The target is a PCRF domain-containing protein, or possibly one domain of it.

Target sequence: MTTIPVKKELLEELVDLKLKFLYDEIDKILAKWSYESPTQLLQDAKTGVLEEAEDDAITLKHLIDQREELFNLKRDWNNL

Starting nanobody, numbered sequentially along the chain: QVQLVESGGGLVQAGDSLRLACAASGIKFFMFQMGWFRQAPGKEREYIARISRGGRLTYYADSVKGRYTISRDNAKNTAYLQMNSLKPEDTANYYCAAGGLDVVLRSDNEALYWGQGTQVTVSS

Modelled complex:
């Protein structure tokens, strides 16, 4: 495993840029289907209420998972 | 420190338009749902409008639907409220609010941050 030292401020900036991208992509999917709640869209795709959104729901779930991973990382930094 | 600063209020006549702005600092603006509320003298604070984090979804209270337009510019960390066809009953102190993650910003309980308010007075 190879690591390199980086300034915390640079890493935070990069994470914030990724978060901005993730939030925008989530917003695009929600707007496409006119949903306010990601949870509701995921549920409706899973139960067949909105079967045509299955591919977007998979993407949405992935985007949300990435967002949560980055939030966990930021939280860990603030506890150091 | 988080600050939401409203501007653009004033005294206008019925039928006029006003554009309010809410400048945000101290937060990652793109992470927050933004909303506008108002409070007329002697009344409870009233939800008016809210906008999704990316600006693509907007929602309005029935009392202002068709007359008000909420928007945001994430590059400028600013939310806006365009108010058209103003009526004397629109007279109120107008507040912007930021809602946290996974909430629907429809009442005071969902707001994490509030501005100080800007007064809009509509004379007949």
């Amino acid at each position: 495993m190879t690591t390199i030292p980086v300034k915390k401020e640079l890493l935070e900036e990069l994470v914030d840029l990724k978060l901005k991208f993730l939030y925008d992509e989530i917003d695009k999917i929600l707007a496409k289907w006119s949903y306010e709640s990601p949870t509701q869209l995921l549920q409706d795709a899973k139960t067949g209420v909105l079967e045509e959104a299955e591919d977007d729901a998979i993407t949405l779930k992935h985007l949300i998972d990435q967002r949560e991973e980055l939030f966990n990382l930021k939280r860990d930094w603030n506890n150091l | 420190q988080v600050q939401l600063v409203e501007s653009g209020g004033g005294l206008v006549q019925a039928g006029d338009s006003l554009r309010l702005a809410c400048a945000a600092s101290g937060i990652k603006f793109f992470m927050f749902q933004m909303g506008w509320f108002r409070q007329a003298p002697g009344k409870e604070r009233e939800y008016i409008a809210r906008i999704s984090r990316g600006g693509r979804l907007t929602y309005y209270a029935d009392s202002v639907k068709g007359r008000y337009t909420i928007s945001r510019d994430n590059a400028k960390n600013t939310a806006y409220l365009q108010m058209n066809s103003l009526k004397p009953e629109d007279t109120a102190n107008y507040y912007c609010a930021a809602g946290g993650l996974d909430v629907v910003l429809r009442s005071d309980n969902e707001a994490l941050y509030w501005g100080q308010g800007t007064q809009v007075t509509v004379s007949s």

All the structures and binding effects described here come from computational prediction, and none has been measured.

The first step is L57->N/V104->E. The nanobody's L57, in CDR2, rests against the target's L30 and A31, while V104, in CDR3, lies against the target's E36. The predicted effect on binding is a large drop, and the starting design remains the template, the best design so far and the base for the next mutation. The variant has no reliable pose. A glutamate beside E36 could repel it, and asparagine gives up a greasy contact, but either mutation might be responsible.

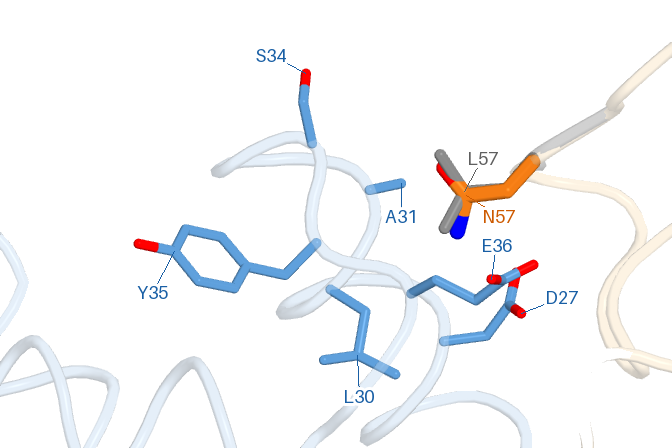
L57->N laid onto the template's pose near the target's L30, A31 and Y35, with the old side chain in gray, the new one in orange and target residues in blue. Here and below, any dashes link polar atoms that lie close in one sampled model; only those that persist from model to model count as bonds in the text.

Next comes R50->L, at a CDR2 arginine that forms a salt bridge with the target's E36. The mutation leaves the nanobody a weaker predicted binder, and it is dropped. Its placement on the target becomes uncertain. Leucine cannot pair with a carboxylate, so the lost salt bridge is the likely cost.

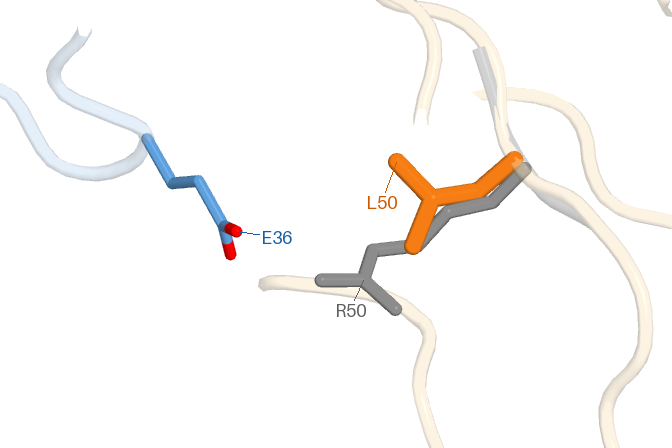
R50->L with the target's E36.

R53->K changes a CDR2 residue that leans on the target's Y23. With lysine here, predicted association is strongly favored over the template, and this variant takes its place. K53 still leans on Y23. Elsewhere, L57 loses touch with the target's L30, L101 with its F71, and D102 gives up a salt bridge to its R67. These contacts do not explain the gain, though a less bulky side chain may sit more easily beside the ring.

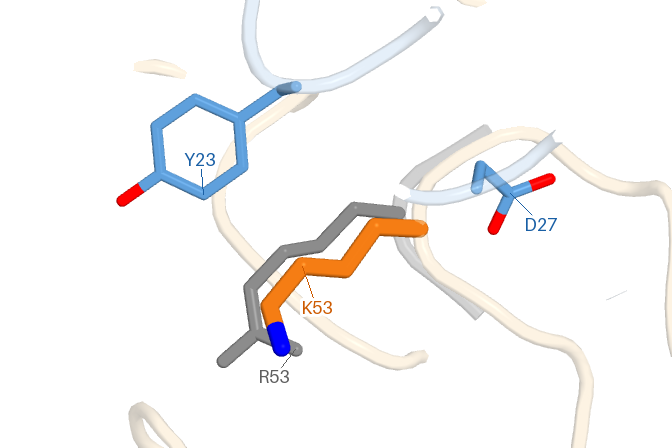
R53->K with the target's Y23 and D27.

F30->S alters CDR1, where the phenylalanine nestles against L19, K20 and Y23 on a target helix. What this does to modelled binding is reduce it sharply, so the template keeps F30. No convincing complex emerges. Serine is probably too small and polar to cover a patch made of a leucine, an aromatic ring and the hydrocarbon stem of a lysine.

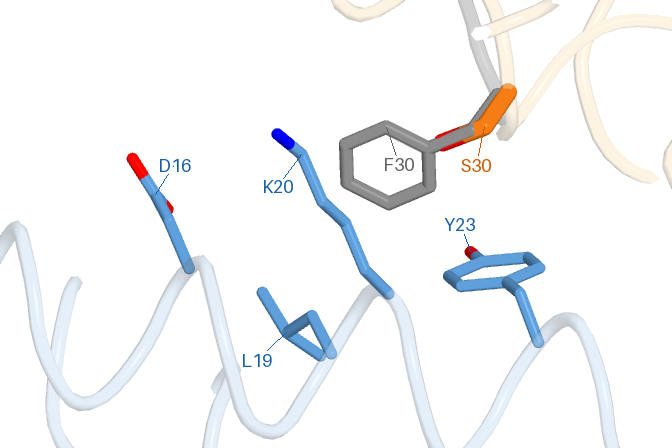
F30->S laid onto the template's pose beside the target's L19, K20 and Y23.

L57->F/Y59->F puts two phenylalanines into CDR2, where L57 now touches the target's A31 and Y59 lies against its E36. The pair makes for a much weaker predicted binder and is discarded. With no dependable pose, the cause stays open: a ring may be too bulky at 57, or the tyrosine hydroxyl may matter at 59.

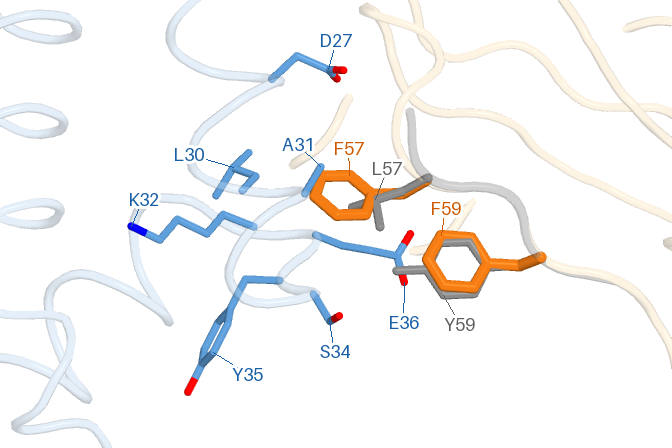
L57->F/Y59->F laid onto the template's pose near the target's A31, Y35 and E36.

L57->Q changes that same leucine beside the target's A31, this time alone. Computed association is favored relative to the template, and Q57 is carried forward. Glutamine keeps the A31 contact and adds a hydrogen bond to the backbone of the target's Y35, in the loop after the helix. It seems to suit this border, with a stem that can pack and an amide that reaches a polar partner.

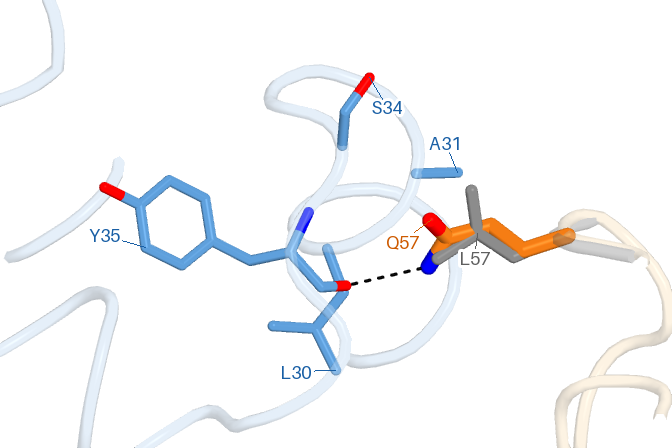
L57->Q with the target's L30, A31, S34 and Y35.

V104->I enlarges the CDR3 valine that sits against the target's E36. This does essentially nothing to predicted binding, and the template keeps valine. Isoleucine makes the same contact, so its extra carbon apparently finds little more to do.

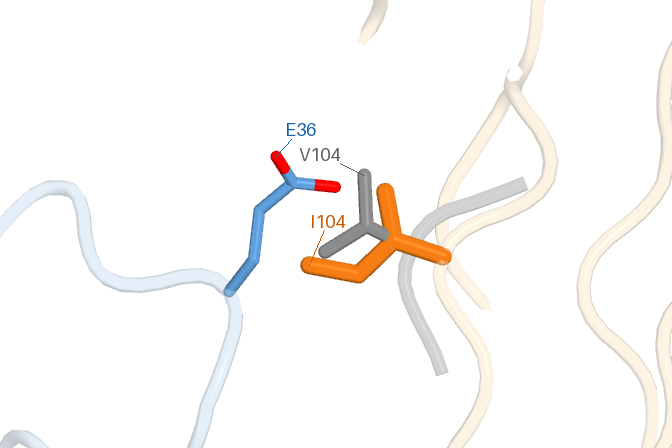
V104->I with the target's E36.

Y59->L replaces the CDR2 tyrosine on the target's E36. It leaves a far weaker binder in the prediction and is not kept. The model cannot settle on a pose. A broad ring with a polar tip plausibly makes a better neighbor for glutamate than a branched, wholly nonpolar side chain does.

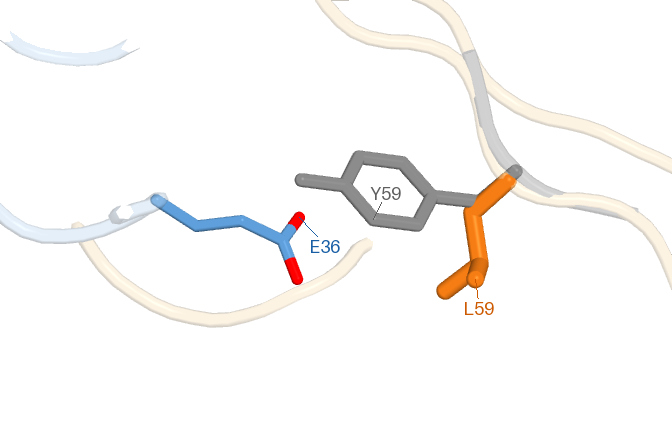
Y59->L laid onto the template's pose beside the target's E36.

D102->P changes a CDR3 aspartate that only grazes the target's P38. For this variant, predicted association is heavily disfavored, so D102 stays. No trustworthy pose is found, and such a light contact hardly accounts for that. Proline restricts the backbone and removes its amide hydrogen, which may bend CDR3 out of shape.

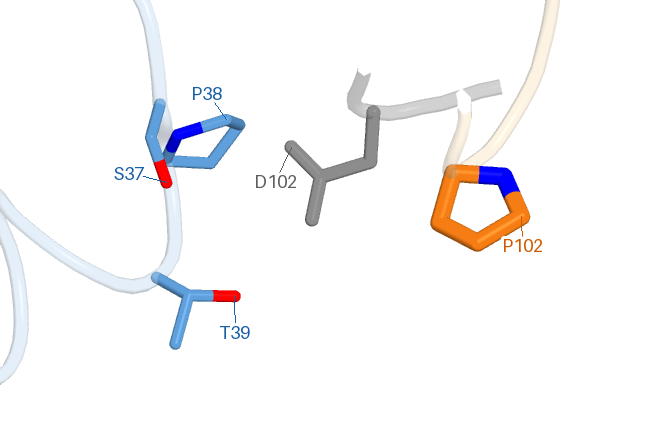
D102->P laid onto the template's pose near the target's S37, P38 and T39.

M31->E/Y59->L combines two mutations. M31, in CDR1, touches the target's aromatic Y23 and F71, and Y59 rests on its E36. Their effect on computed binding is a steep fall, and neither is retained. The complex is again poorly defined. A charge against two rings looks unfavorable, but Y59->L causes a large loss by itself, so this step says little about position 31.

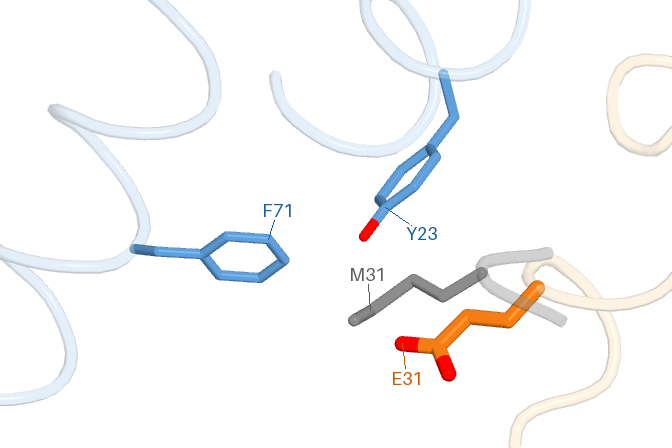
M31->E with the target's Y23 and F71.

R56->P acts on a busy CDR2 residue. The arginine forms salt bridges with the target's D24 and D27, hydrogen bonds to the backbone of D24, and uses its own backbone to bond to D27. It also lies along the target's D27, K28 and A31, despite sharing K28's charge. Proline leaves the nanobody a much poorer predicted binder, and the template stands. The variant has no clear binding mode, probably because proline offers neither the positive charge nor a backbone hydrogen donor for this acidic patch.

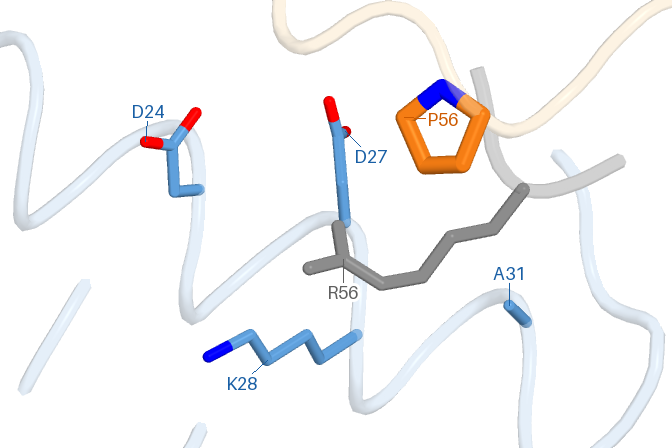
R56->P with the target's D24, D27, K28 and A31.

F30->N returns to the CDR1 ring that covers the target's L19, K20 and Y23. Modelled association is strongly disfavored relative to the template, and the mutation is set aside. As with serine, the pose is unreliable. Both results suggest that a small polar residue cannot stand in for the ring's broad surface.

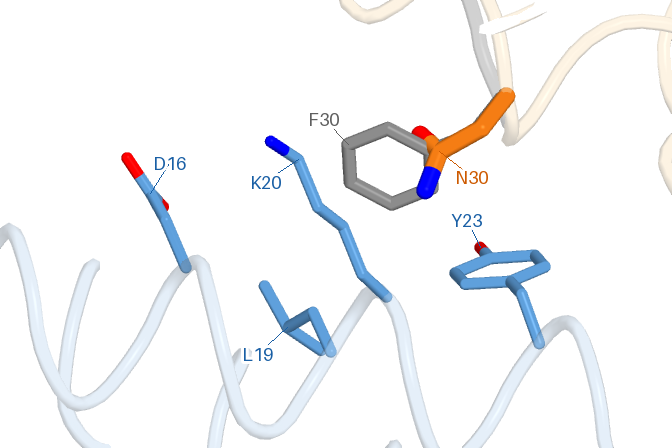
F30->N laid onto the template's pose beside the target's L19, K20 and Y23.

R56->G/Y59->V shrinks both the arginine paired with the target's D24 and D27 and the tyrosine against its E36. The change cuts predicted binding severely, and both original residues stay. There is no credible pose to inspect. Glycine cannot make the salt bridges and valine lacks the ring, in line with earlier losses at each position, though their shares cannot be separated.

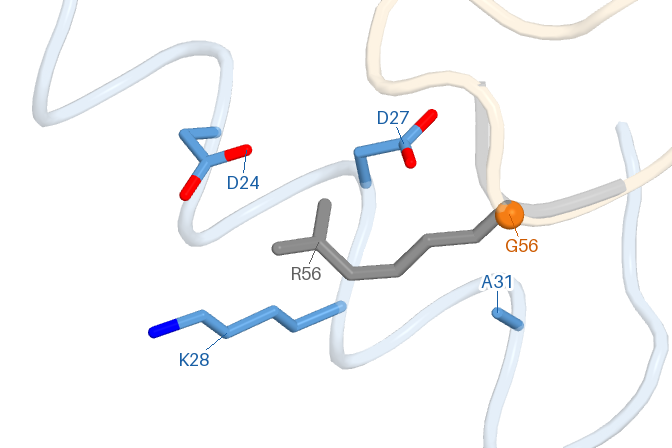
R56->G laid onto the template's pose near the target's D24, D27, K28 and A31.

G55->N adds a side chain to a CDR2 glycine that just brushes the target's D27. The result is expected to be a far weaker binder, so glycine remains. The model finds no firm placement, and the contacts offer no explanation. The loop may rely on glycine's backbone freedom to turn and present its neighbors to the target.

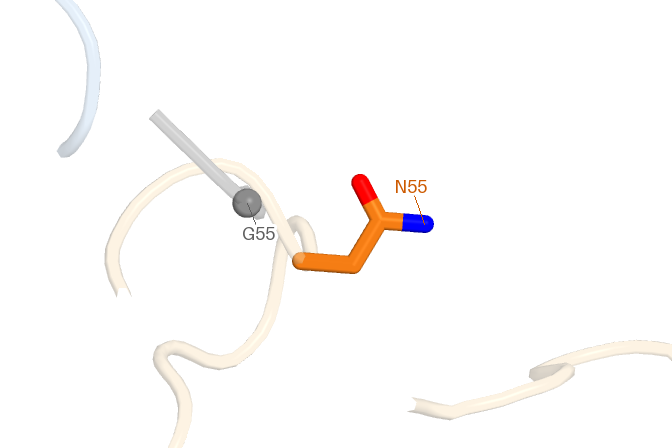
G55->N, with no target residue close enough to be drawn.

G54->R/Q57->V changes two more CDR2 residues. The backbone of G54 hydrogen bonds to the target's D27, while Q57 touches its A31 and bonds to the Y35 backbone. Predicted association falls far below the template's, and the pair is rejected. The pose is uncertain here too. Arginine may crowd a close approach to the helix, and valine cannot make glutamine's hydrogen bond, so either could contribute.

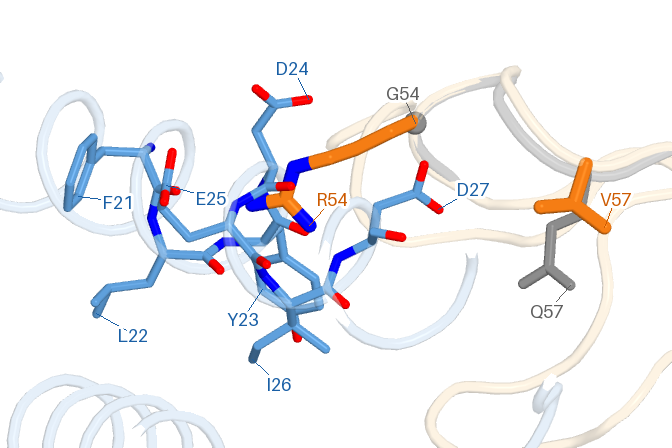
G54->R/Q57->V laid onto the template's pose near the target's Y23, D24 and D27.

K53->V/V104->I swaps the CDR2 lysine on the target's Y23 and the CDR3 valine on its E36. Together they improve predicted binding, and both enter the template. V53 touches the target's D27 as well as Y23, and I104 stays on E36. In CDR3, L101 gains contact with the target's I26 and P38, and D102 gains a hydrogen bond to its S37. Since V104->I alone is neutral, V53 is the likelier cause, perhaps by letting the loops settle closer, although it is never tested alone.

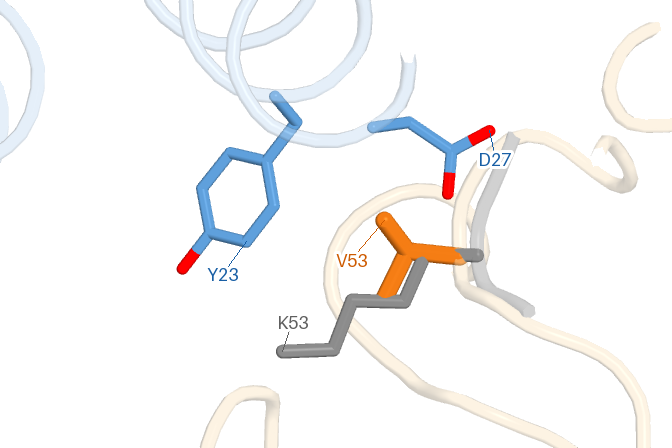
K53->V with the target's Y23 and D27.

F30->Y adds a hydroxyl to the CDR1 ring on the target's L19, K20 and Y23. It leaves an about equally good predicted binder, and the template keeps F30. Tyrosine preserves those contacts and also touches and hydrogen bonds to the target's D16. Meanwhile the nanobody's K28 moves away from the like-charged target K74, and V53 loses contact with Y23. These shifts may cancel, and the ring itself appears to be what counts.

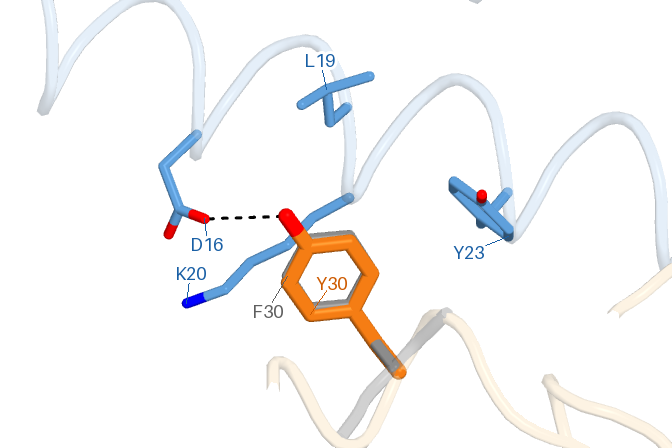
F30->Y with the target's D16, L19, K20 and Y23.

The best design overall carries R53->V/L57->Q/V104->I. It has a confidently modelled interface and is predicted to bind far better than the starting nanobody.

Final sequence: QVQLVESGGGLVQAGDSLRLACAASGIKFFMFQMGWFRQAPGKEREYIARISVGGRQTYYADSVKGRYTISRDNAKNTAYLQMNSLKPEDTANYYCAAGGLDVILRSDNEALYWGQGTQVTVSS

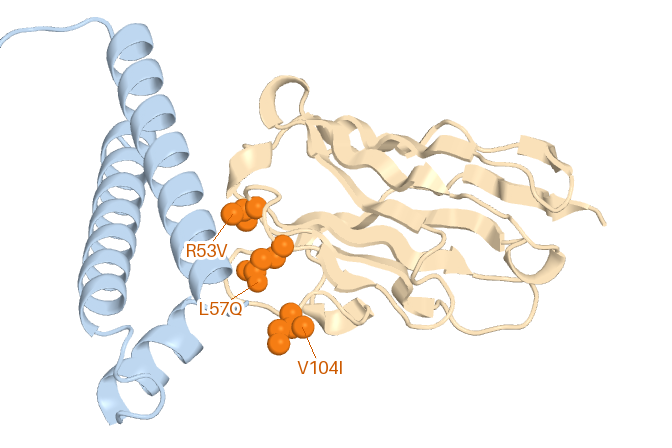
The whole final complex, with the target in pale blue, the nanobody in pale orange and side chains that differ from the start as orange spheres.

Against this target, the predictions favor covering the exposed helix surface around Y23 with nonpolar side chains. The binder's position 30 needs an aromatic ring, either phenylalanine or tyrosine. M31 and L101 extend that cover in the model, though neither is tested alone. At 53, lysine fares much better than arginine, and compact valine, alongside I104, does better still.

The target's acidic residues call for positive partners, with the binder's R56 facing D24 and D27, and R50 facing E36. In the final model, the binder's K28 also pairs with the target's D16, while S52 and the G54 backbone hydrogen bond to its D27. Around the target's Y35 and E36, the predictions favor glutamine at 57 to reach the backbone, tyrosine at 59, and valine or isoleucine at 104.

They disfavor small polar residues at 30, leucine at 50 or 59, proline at 56 or 102, and asparagine in place of G55. Bulk at 54 and acidic residues at 31 or 104 are also suspect, but appear only in paired mutations. Even residues that hardly touch the target deserve care, since they may hold the loops in the shape that the other contacts depend on.